Computed changes to a minibinder against the HipA N-terminal domain

The target is the HipA N-terminal domain-containing protein from the Vibrio harveyi group, and the sequence used here may be one domain of it. The binder is a minibinder of 91 residues. Every structure and every ranking below comes from computation; nothing has been measured at the bench.

Target sequence: MPSLIAHINNTKIGHLTKTTDGSMQFCYDDNWLDKSNAYPISLSLPLQSQPHKGDPVANYFDNLLPDLTSTRKNIQRRHSTASTNTFDLLHAIGRDCVGSLSLVPEEEVEEALLRNSMELNQETTI

Starting binder sequence: SDQMFLDYAAKMLKKLFLGAEFEKMSEKHQEKVDAVVKKYSLKLLPIMKDIAKEVGGDDEDSRIAFQFRLQEAMNNYQGPFQPEVYKILAQ

Backbone model:
């Protein structure tokens, strides 16, 4: 199942998954939930360990995108997405969507972690 | 104008930080939460002016860039914003 990893300021806070029926689910990261100063990304998506489903998820993530239909179609054309649905658009531009969240495809997170590990070893900083 | 920026910031704060939960609040809670939204809109105002200068236009790409830059700036306030709202709702 395709997944987008959500970060705030390079801290993993959760992930967004597209289910087989095309709906979306959002799950907070356990490490984020354990932080004493954790906060939800929206009042409509309270901190909990169970996945969020339904309209609260769809509405929040749709609200991260520009709301004009013509703009969404232009994003689709530029990035050759399969559709203009919210998940497919966020999969294409969520890394560059520097808003309240960074949304990175799961397979790209592993490459980014390997790159950062190589840079950290060169600096040897704490 | 400043009022256009303040209105847009308030809309974005409600849309992203509160969602549909704002409409479920009592009128008393909505009034107090609106005061919090105004407080953070005022903090965002000078930042939005700077973003508008840097983006420089009103075409489609400029409006997208403005929205994403504003959403990034709002991220710095989500941590203090949410507890203030929870405190109101606990009353």
């Amino acid at each position: 199942m395709p997944s987008l990893i959500a970060h705030i300021n390079n801290t993993k806070i959760g992930h967004l998954t597209k289910t087989t029926d095309g709906s979306m689910q959002f799950c907070y990261d356990d490490n984020w939930l354990d932080k004493s100063n954790a906060y939800p990304i929206s009042l409509s998506l309270p901190l909990q360990s169970q996945p969020h489903k339904g309209d609260p998820v769809a509405n929040y993530f749709d609200n991260l995108l520009p709301d004009l239909t013509s703009t969404r179609k232009n994003i689709q054309r530029r990035h050759s997405t399969a559709s203009t649905n919210t998940f497919d658009l966020l999969h294409a531009i969520g890394r560059d969507c520097v808003g309240s969240l960074s949304l990175v495809p799961e397979e790209e997170v592993e490459e980014a972690l390997l790159r950062n590990s190589m840079e950290l070893n060169q600096e040897t900083t704490i | 104008s400043d009022q256009m920026f303040l209105d847009y910031a308030a809309k974005m704060l409600k849309k992203l930080f509160l969602g549909a939960e704002f409409e479920k609040m009592s009128e008393k809670h909505q009034e107090k939460v609106d005061a919090v939204v105004k407080k953070y809109s005022l903090k965002l105002l000078p930042i939005m002016k700077d973003i508008a200068k840097e983006v420089g236009g009103d075409d489609e790409d400029s409006r997208i860039a403005f929205q994403f830059r504003l959403q990034e700036a709002m991220n710095n306030y989500q941590g203090p914003f949410q507890p203030e709202v929870y405190k109101i709702l606990a009353q």

The site on the target is a mixed surface. One loop, Y39 to S44, is largely greasy, with a tyrosine, a proline, an isoleucine and a leucine. A second loop, C97 to S100, offers mostly backbone and small side chains. Between them lie helical residues, including N63, L64, T71, N74 and R78, and the short stretch L65 to D67. The binder meets this surface with its first helix, the start of its second, and its long fourth helix. In the starting design, binder F17 pairs backbone to backbone with target L43, binder E60 hydrogen-bonds to T71 and N74, and binder D61 forms a salt bridge with R78. Farther along helix 4, binder Q78, Q82, Y86 and L89 lie against the Y39 to L43 loop.

The first round makes three changes on helix 4: R63K/E72Q/Q78H. The variant ranks far worse, so the starting design stays the running best. Before the change, binder Q78 packs on the target's Y39 and I41 and hydrogen-bonds to the backbone of P40 and I41, E72 rests against G99, and R63 has no steady contact. The variant gives no reliable predicted pose, so there are no new contacts to read. Losing the Q78 hydrogen bonds may contribute, but the three changes cannot be separated.

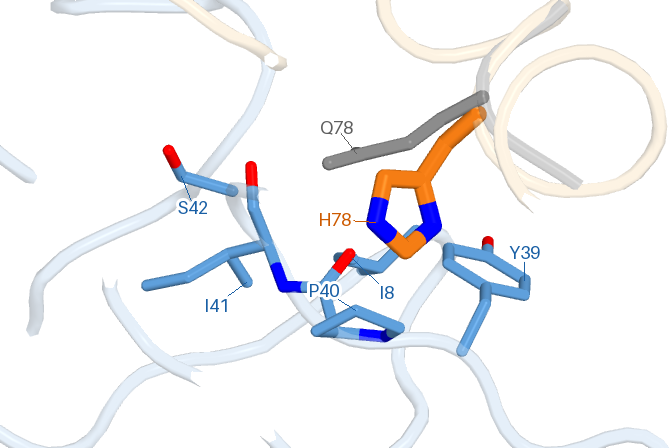
Close-up of Q78H, laid onto the earlier design's pose, with the old side chain in gray, the new one in orange and target residues I8, Y39, P40, I41 and S42 in blue. Only one of the repeated predictions is pictured each time, with dashes for its possible hydrogen bonds; some don't hold up in repeat predictions, and the text doesn't count them.

The next round changes two neighbors one turn apart on helix 4, Q82F/Y86L. It ranks better and becomes the running best. Binder Q82 had touched only the target's P40; F82 now spreads over Y39, P40, I41, S42 and L43. Binder Y86 had packed on P40 and L43, and L86 keeps only a light touch on L43. A likely reason for the gain is that a large aromatic ring suits this greasy loop better than a polar amide does, though the pair was tested together.

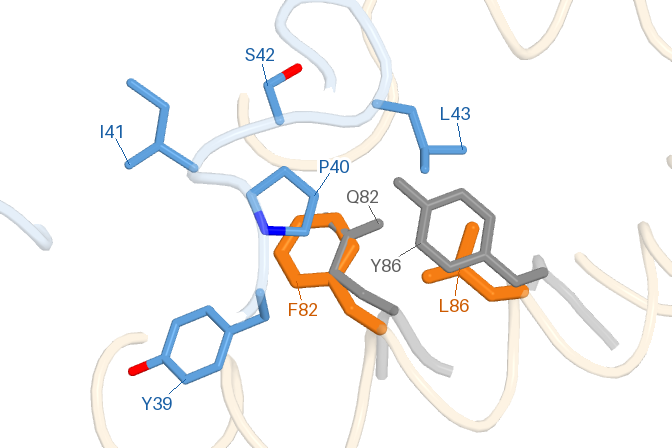
Close-up of Q82F and Y86L beside target residues Y39, P40, I41, S42 and L43.

On that design, F82L/L89I is tried. It ranks worse, and the running best is kept. Binder L82 packs only on the target's L43, where F82 had reached all the way from Y39 to L43. Binder residue 89 touches L43 only lightly as either leucine or isoleucine. The smaller side chain at 82 probably leaves much of the loop uncovered, which would fit the drop.

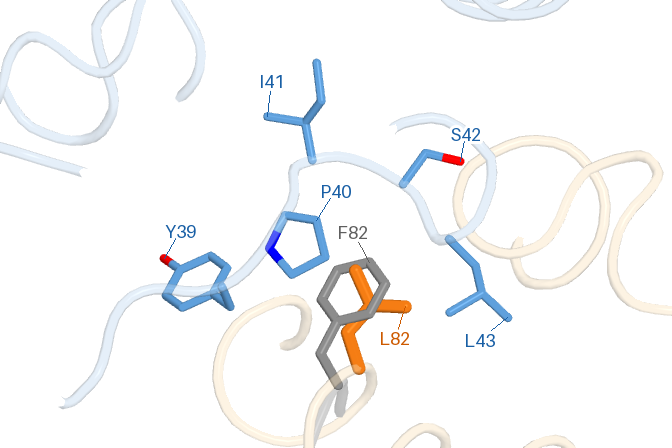
Close-up of F82L beside target residues Y39, P40, I41, S42 and L43.

The following round combines Q71E/E72Q/L89F, all on helix 4. It ranks far worse and is dropped. Binder Q71 had hydrogen-bonded to the backbone of the target's L64 while packing on G99; E71 still packs on G99 but bonds to that residue's backbone instead. Binder E72 gives up its packing on C97, and Q72 hydrogen-bonds to the backbone of D96. F89 finds no steady contact. New hydrogen bonds therefore do not rescue the variant. One possibility is that a negative charge at 71 suits this loop less well than a neutral amide, but the grouping leaves that open.

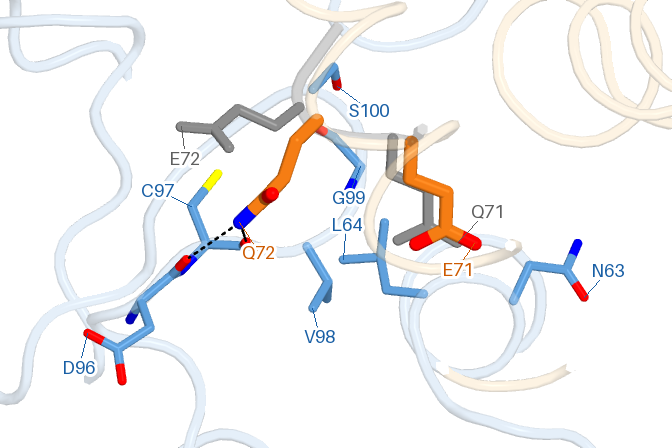
Close-up of Q71E and E72Q beside target residues N63, L64, D96, C97, V98, G99 and S100.

Next comes F17Y/Q78L/P83A, which touches helix 1 and helix 4. Its predicted affinity rises, and it becomes the running best. Binder Y17 keeps the backbone pairing with the target's L43 and adds two hydrogen bonds, one from its backbone to S42 and one from its side chain to S100. Binder L78 keeps the packing on Y39 but loses the side-chain hydrogen bond to the I41 backbone. Residue 83 makes no steady contact before or after. The tyrosine's hydroxyl, which phenylalanine lacks, is a plausible source of the gain, but no variant isolates it.

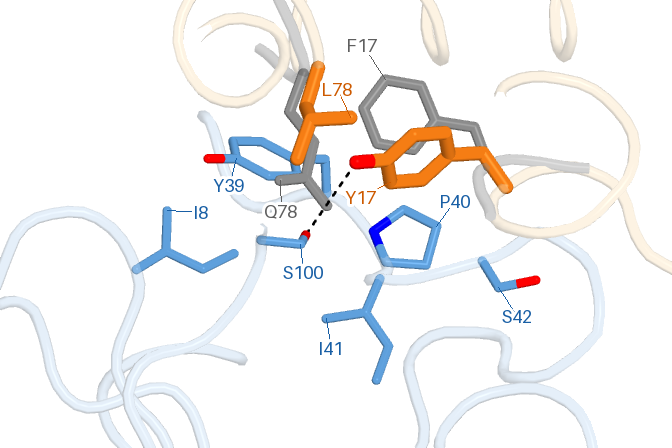
Close-up of F17Y and Q78L beside target residues I8, Y39, P40, I41, S42 and S100.

A20Q/N76F follows, one change on helix 2 and one on helix 4. The variant ranks worse, and the running best stands. Neither position does much at the interface: binder Q20 gains only a faint touch on the target's N59, and F76 loses the faint touch that N76 had on I8's neighbor, N9. Meanwhile binder L16 loses its packing on Y60, and Q71 trades its hydrogen bond to the S100 backbone for one to the L64 backbone. An exposed phenylalanine with nothing to pack on is seldom useful, which may be part of the reason.

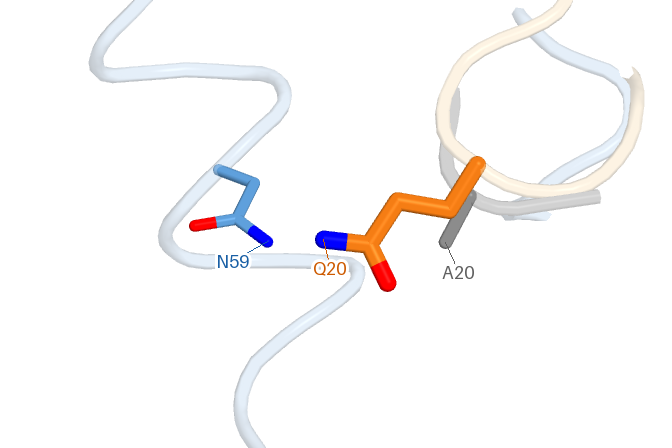
Close-up of A20Q beside target residue N59.

L18M/Q71E is the next pair. It ranks worse and is not carried forward. Binder M18 packs on the target's L43 just as L18 does. Binder Q71 had packed on G99 and S100 and bonded to the S100 backbone; E71 contacts only G99, by packing and by a hydrogen bond to its backbone. Binder L16 also loses its backbone hydrogen bond to S42, and E60 loses part of its hold on T71 and N74. Here again the swap of a neutral amide for a charge at 71 could be unfavorable, though L18M is present too.

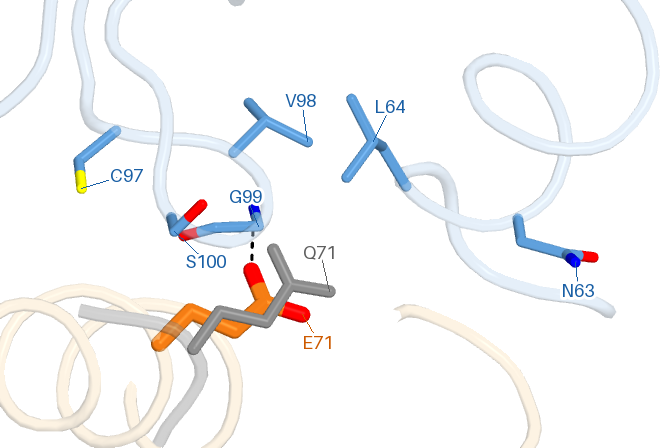
Close-up of Q71E beside target residues N63, L64, C97, V98, G99 and S100.

The round after that makes E60N/F82V. Predicted affinity falls, and the running best is unchanged. Binder E60 had hydrogen-bonded to the side chains of the target's T71 and N74 and to the T71 backbone; the shorter N60 keeps one bond, to T71. Binder V82 packs only on P40, where F82 had covered Y39 to L43. A new salt bridge from binder K11 to D67 does not make up the difference. Both new side chains are smaller than the old, and lost reach is the simplest explanation, without saying which loss matters more.

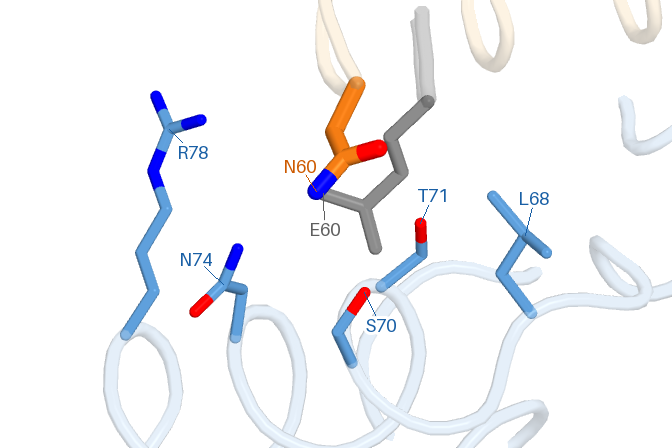
Close-up of E60N beside target residues L68, S70, T71, N74 and R78.

Three changes on helix 4 come next, R69P/Q71N/L78V. The variant ranks far worse and is set aside. Binder N71 moves its contacts to the target's C97, V98 and G99 and loses S100. V78 still packs on Y39, and R69 had made only a slight contact with V98, which P69 lacks. Proline in the middle of a helix usually disturbs it, so R69P is a reasonable suspect, but the contacts do not settle the matter.

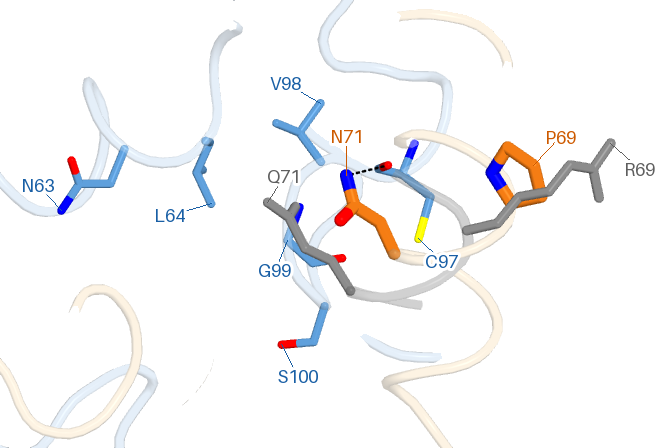
Close-up of Q71N and R69P beside target residues N63, L64, C97, V98, G99 and S100.

With E21R/L78I, the variant ranks worse, and the running best stays in place. The direct contacts hardly differ: binder R21 packs on the target's L43 and S44 as E21 does, and I78 packs on Y39 as L78 does. The losses are elsewhere, in the backbone hydrogen bond from binder Y17 to S42 and the packing of binder L86 on L43. The reversal of charge at 21 might matter, but the contacts at the two changed positions do not explain the result.

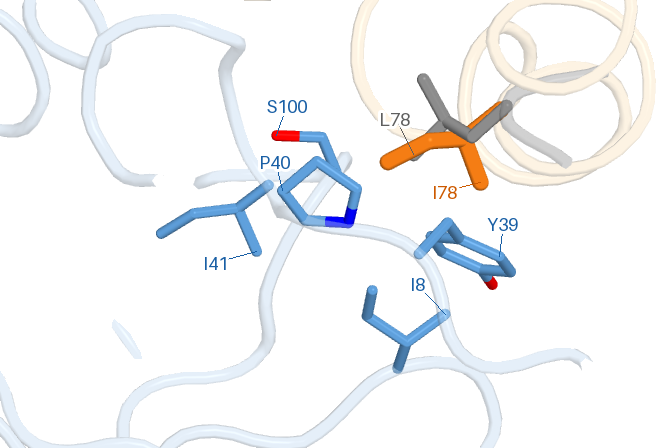
Close-up of L78I beside target residues I8, Y39, P40, I41 and S100.

K15Y/E21W then puts two aromatic residues at the edge formed by helices 1 and 2. It ranks far worse and is rejected. Binder K15 had packed on the target's N63 and formed a salt bridge with D67; Y15 keeps only the backbone hydrogen bond to N63. Binder W21 holds on to L43 and S44 and even gains a hydrogen bond to the L43 backbone. Losing a positive charge opposite an aspartate is the clearest likely cost, although W21 may contribute as well.

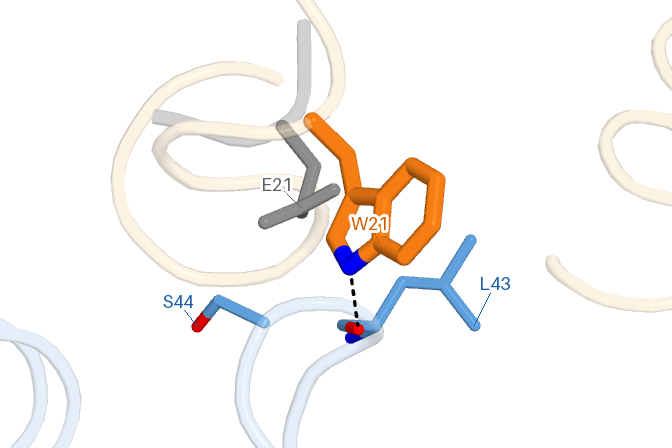
Close-up of E21W beside target residues L43 and S44.

Q67F/V85L is the next pair on helix 4. It ranks better and becomes the running best. Binder Q67 had hydrogen-bonded to the backbone of the target's L64 and L65; F67 gives up those bonds and packs on L64, L65 and P66. Binder residue 85 packs on L43 both as valine and as the slightly larger leucine. Two leucines and a proline make a greasy patch that should welcome an aromatic ring, so F67 may well drive the gain, but V85L has not been tested apart from it.

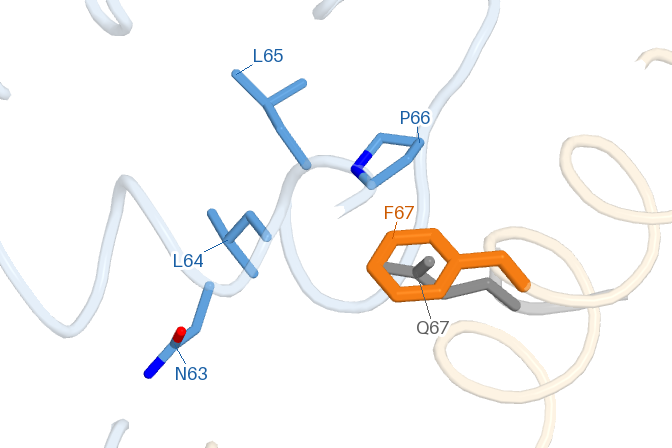
Close-up of Q67F beside target residues N63, L64, L65 and P66.

From this design, L16K/G79S/F82M is tried. It ranks worse, and the running best holds. Binder K16 keeps its backbone hydrogen bond to the target's S42 and its packing on Y60 and L64, but loses N63. S79 gains packing on Y39. M82 covers most of the loop yet misses I41. Binder Y17 also loses its bond to S100. Placing a charge at 16, among partly greasy neighbors, and removing the ring at 82 are both plausible costs.

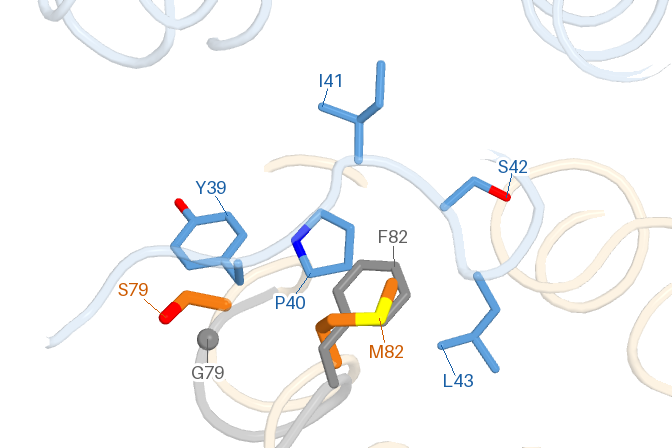
Close-up of F82M and G79S beside target residues Y39, P40, I41, S42 and L43.

Y17N/E60S follows, and it ranks far worse, leaving the running best as it is. Binder N17 keeps both backbone hydrogen bonds, to the target's S42 and L43, but loses the side-chain bond to S100. Binder S60 only grazes T71, where E60 had bonded to both T71 and N74. Two short polar side chains replace two longer ones, and the lost hydrogen bonds offer a natural explanation for the fall; their separate shares are unknown.

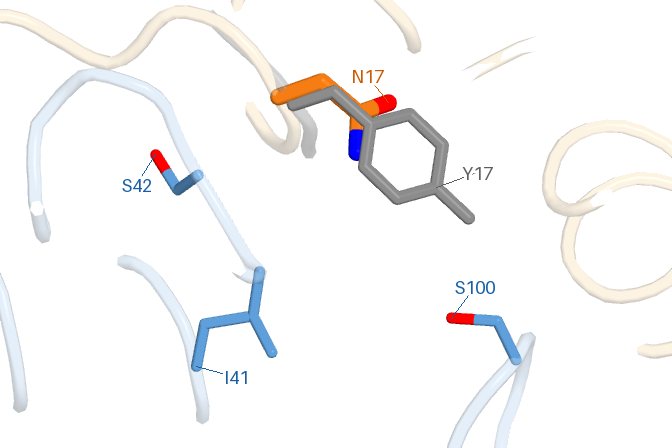
Close-up of Y17N beside target residues I41, S42 and S100.

The next variant is L18Y/L78E. Predicted affinity falls far, and the change is discarded. Binder Y18 still packs on the target's L43. Binder E78 leaves Y39 and hydrogen-bonds to S100 instead, through both its side chain and its backbone, while binder Y17 loses its own bond to S100. A charged side chain is a poor replacement for a greasy one against an aromatic ring, which may explain much of the drop, though L18Y could also be to blame.

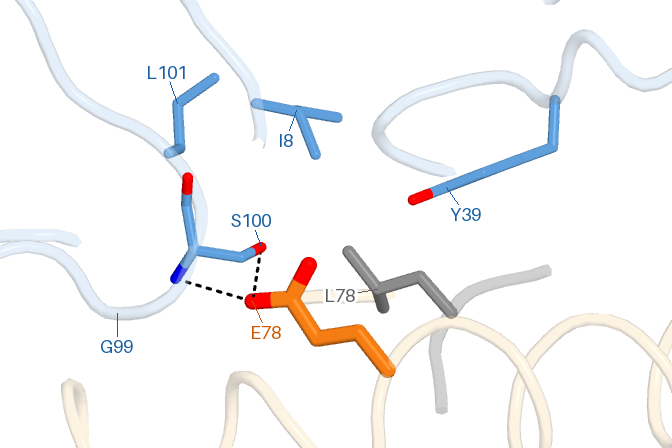
Close-up of L78E beside target residues I8, Y39, G99, S100 and L101.

D61I/Q71F comes next. The variant ranks far worse, and the running best is retained. Binder D61 had formed a salt bridge with the target's R78, and I61 has no steady contact. Binder F71 packs on L64, giving up the packing on G99 and S100 and the hydrogen bond to the S100 backbone. Both changes trade a polar partnership for a greasy side chain, and that loss probably accounts for the result, with no way to divide it between them.

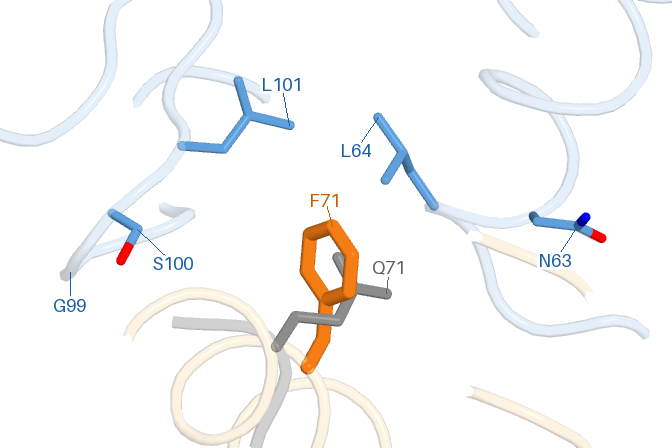
Close-up of Q71F beside target residues N63, L64, G99, S100 and L101.

No later change displaces the design that carries Q67F/V85L, so it is the best of the run. It differs from the start by F17Y, Q67F, Q78L, Q82F, P83A, V85L and Y86L, and it ranks far better than the start, with a confidently predicted interface.

Final binder sequence: SDQMFLDYAAKMLKKLYLGAEFEKMSEKHQEKVDAVVKKYSLKLLPIMKDIAKEVGGDDEDSRIAFFFRLQEAMNNYLGPFFAELLKILAQ

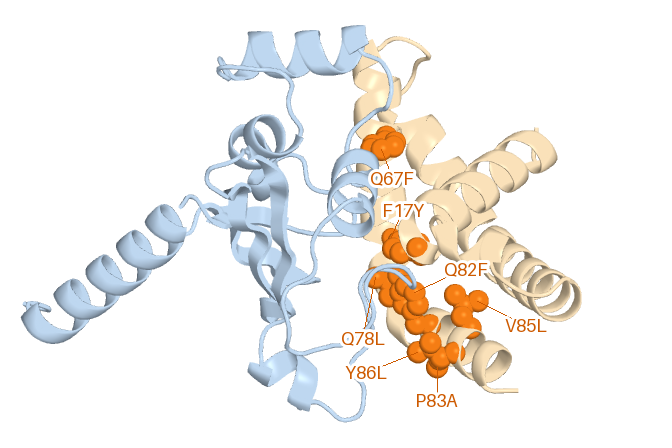
The whole final complex, with the target in pale blue, the binder in pale orange and the side chains that differ from the start as orange spheres.

Taken together, the predictions favor a binder that treats this target as greasy patches framed by polar anchors. The clearest greasy demand comes from the target's Y39 to L43 loop. Binder position 82 wants phenylalanine there: glutamine reaches little of the loop, and leucine, valine and methionine all cover less and rank worse, though always alongside other changes. Position 67 appears to suit phenylalanine too, against L64, L65 and P66. Leucine does well at 85 and 86, near L43, and at 78, against Y39. At 78, histidine, valine, isoleucine and glutamate all appear in losing variants, but valine and isoleucine keep the Y39 contact, so the preference for leucine is less well explained.

The polar anchors call for more exact side chains. Position 60 wants glutamate, long enough to bond with T71 and N74; asparagine and serine hold less. Position 61 wants aspartate for R78, and position 15 wants lysine for D67. Position 17 favors tyrosine, whose side chain reaches S100 while the backbone holds S42 and L43. Position 71 favors glutamine at the G99 and S100 loop, since glutamate, asparagine and phenylalanine all rank worse there in combination.

The things to avoid follow from this: small or charged side chains where the greasy loop needs cover, greasy ones where a charge has a partner, and proline within helix 4. Positions 16, 18 and 21 are best left as leucine, leucine and glutamate, because every variant changing them loses, even when most contacts survive. Since nearly every change was tested in company, these are preferences to test one at a time, and whether any of these designs really binds remains unknown.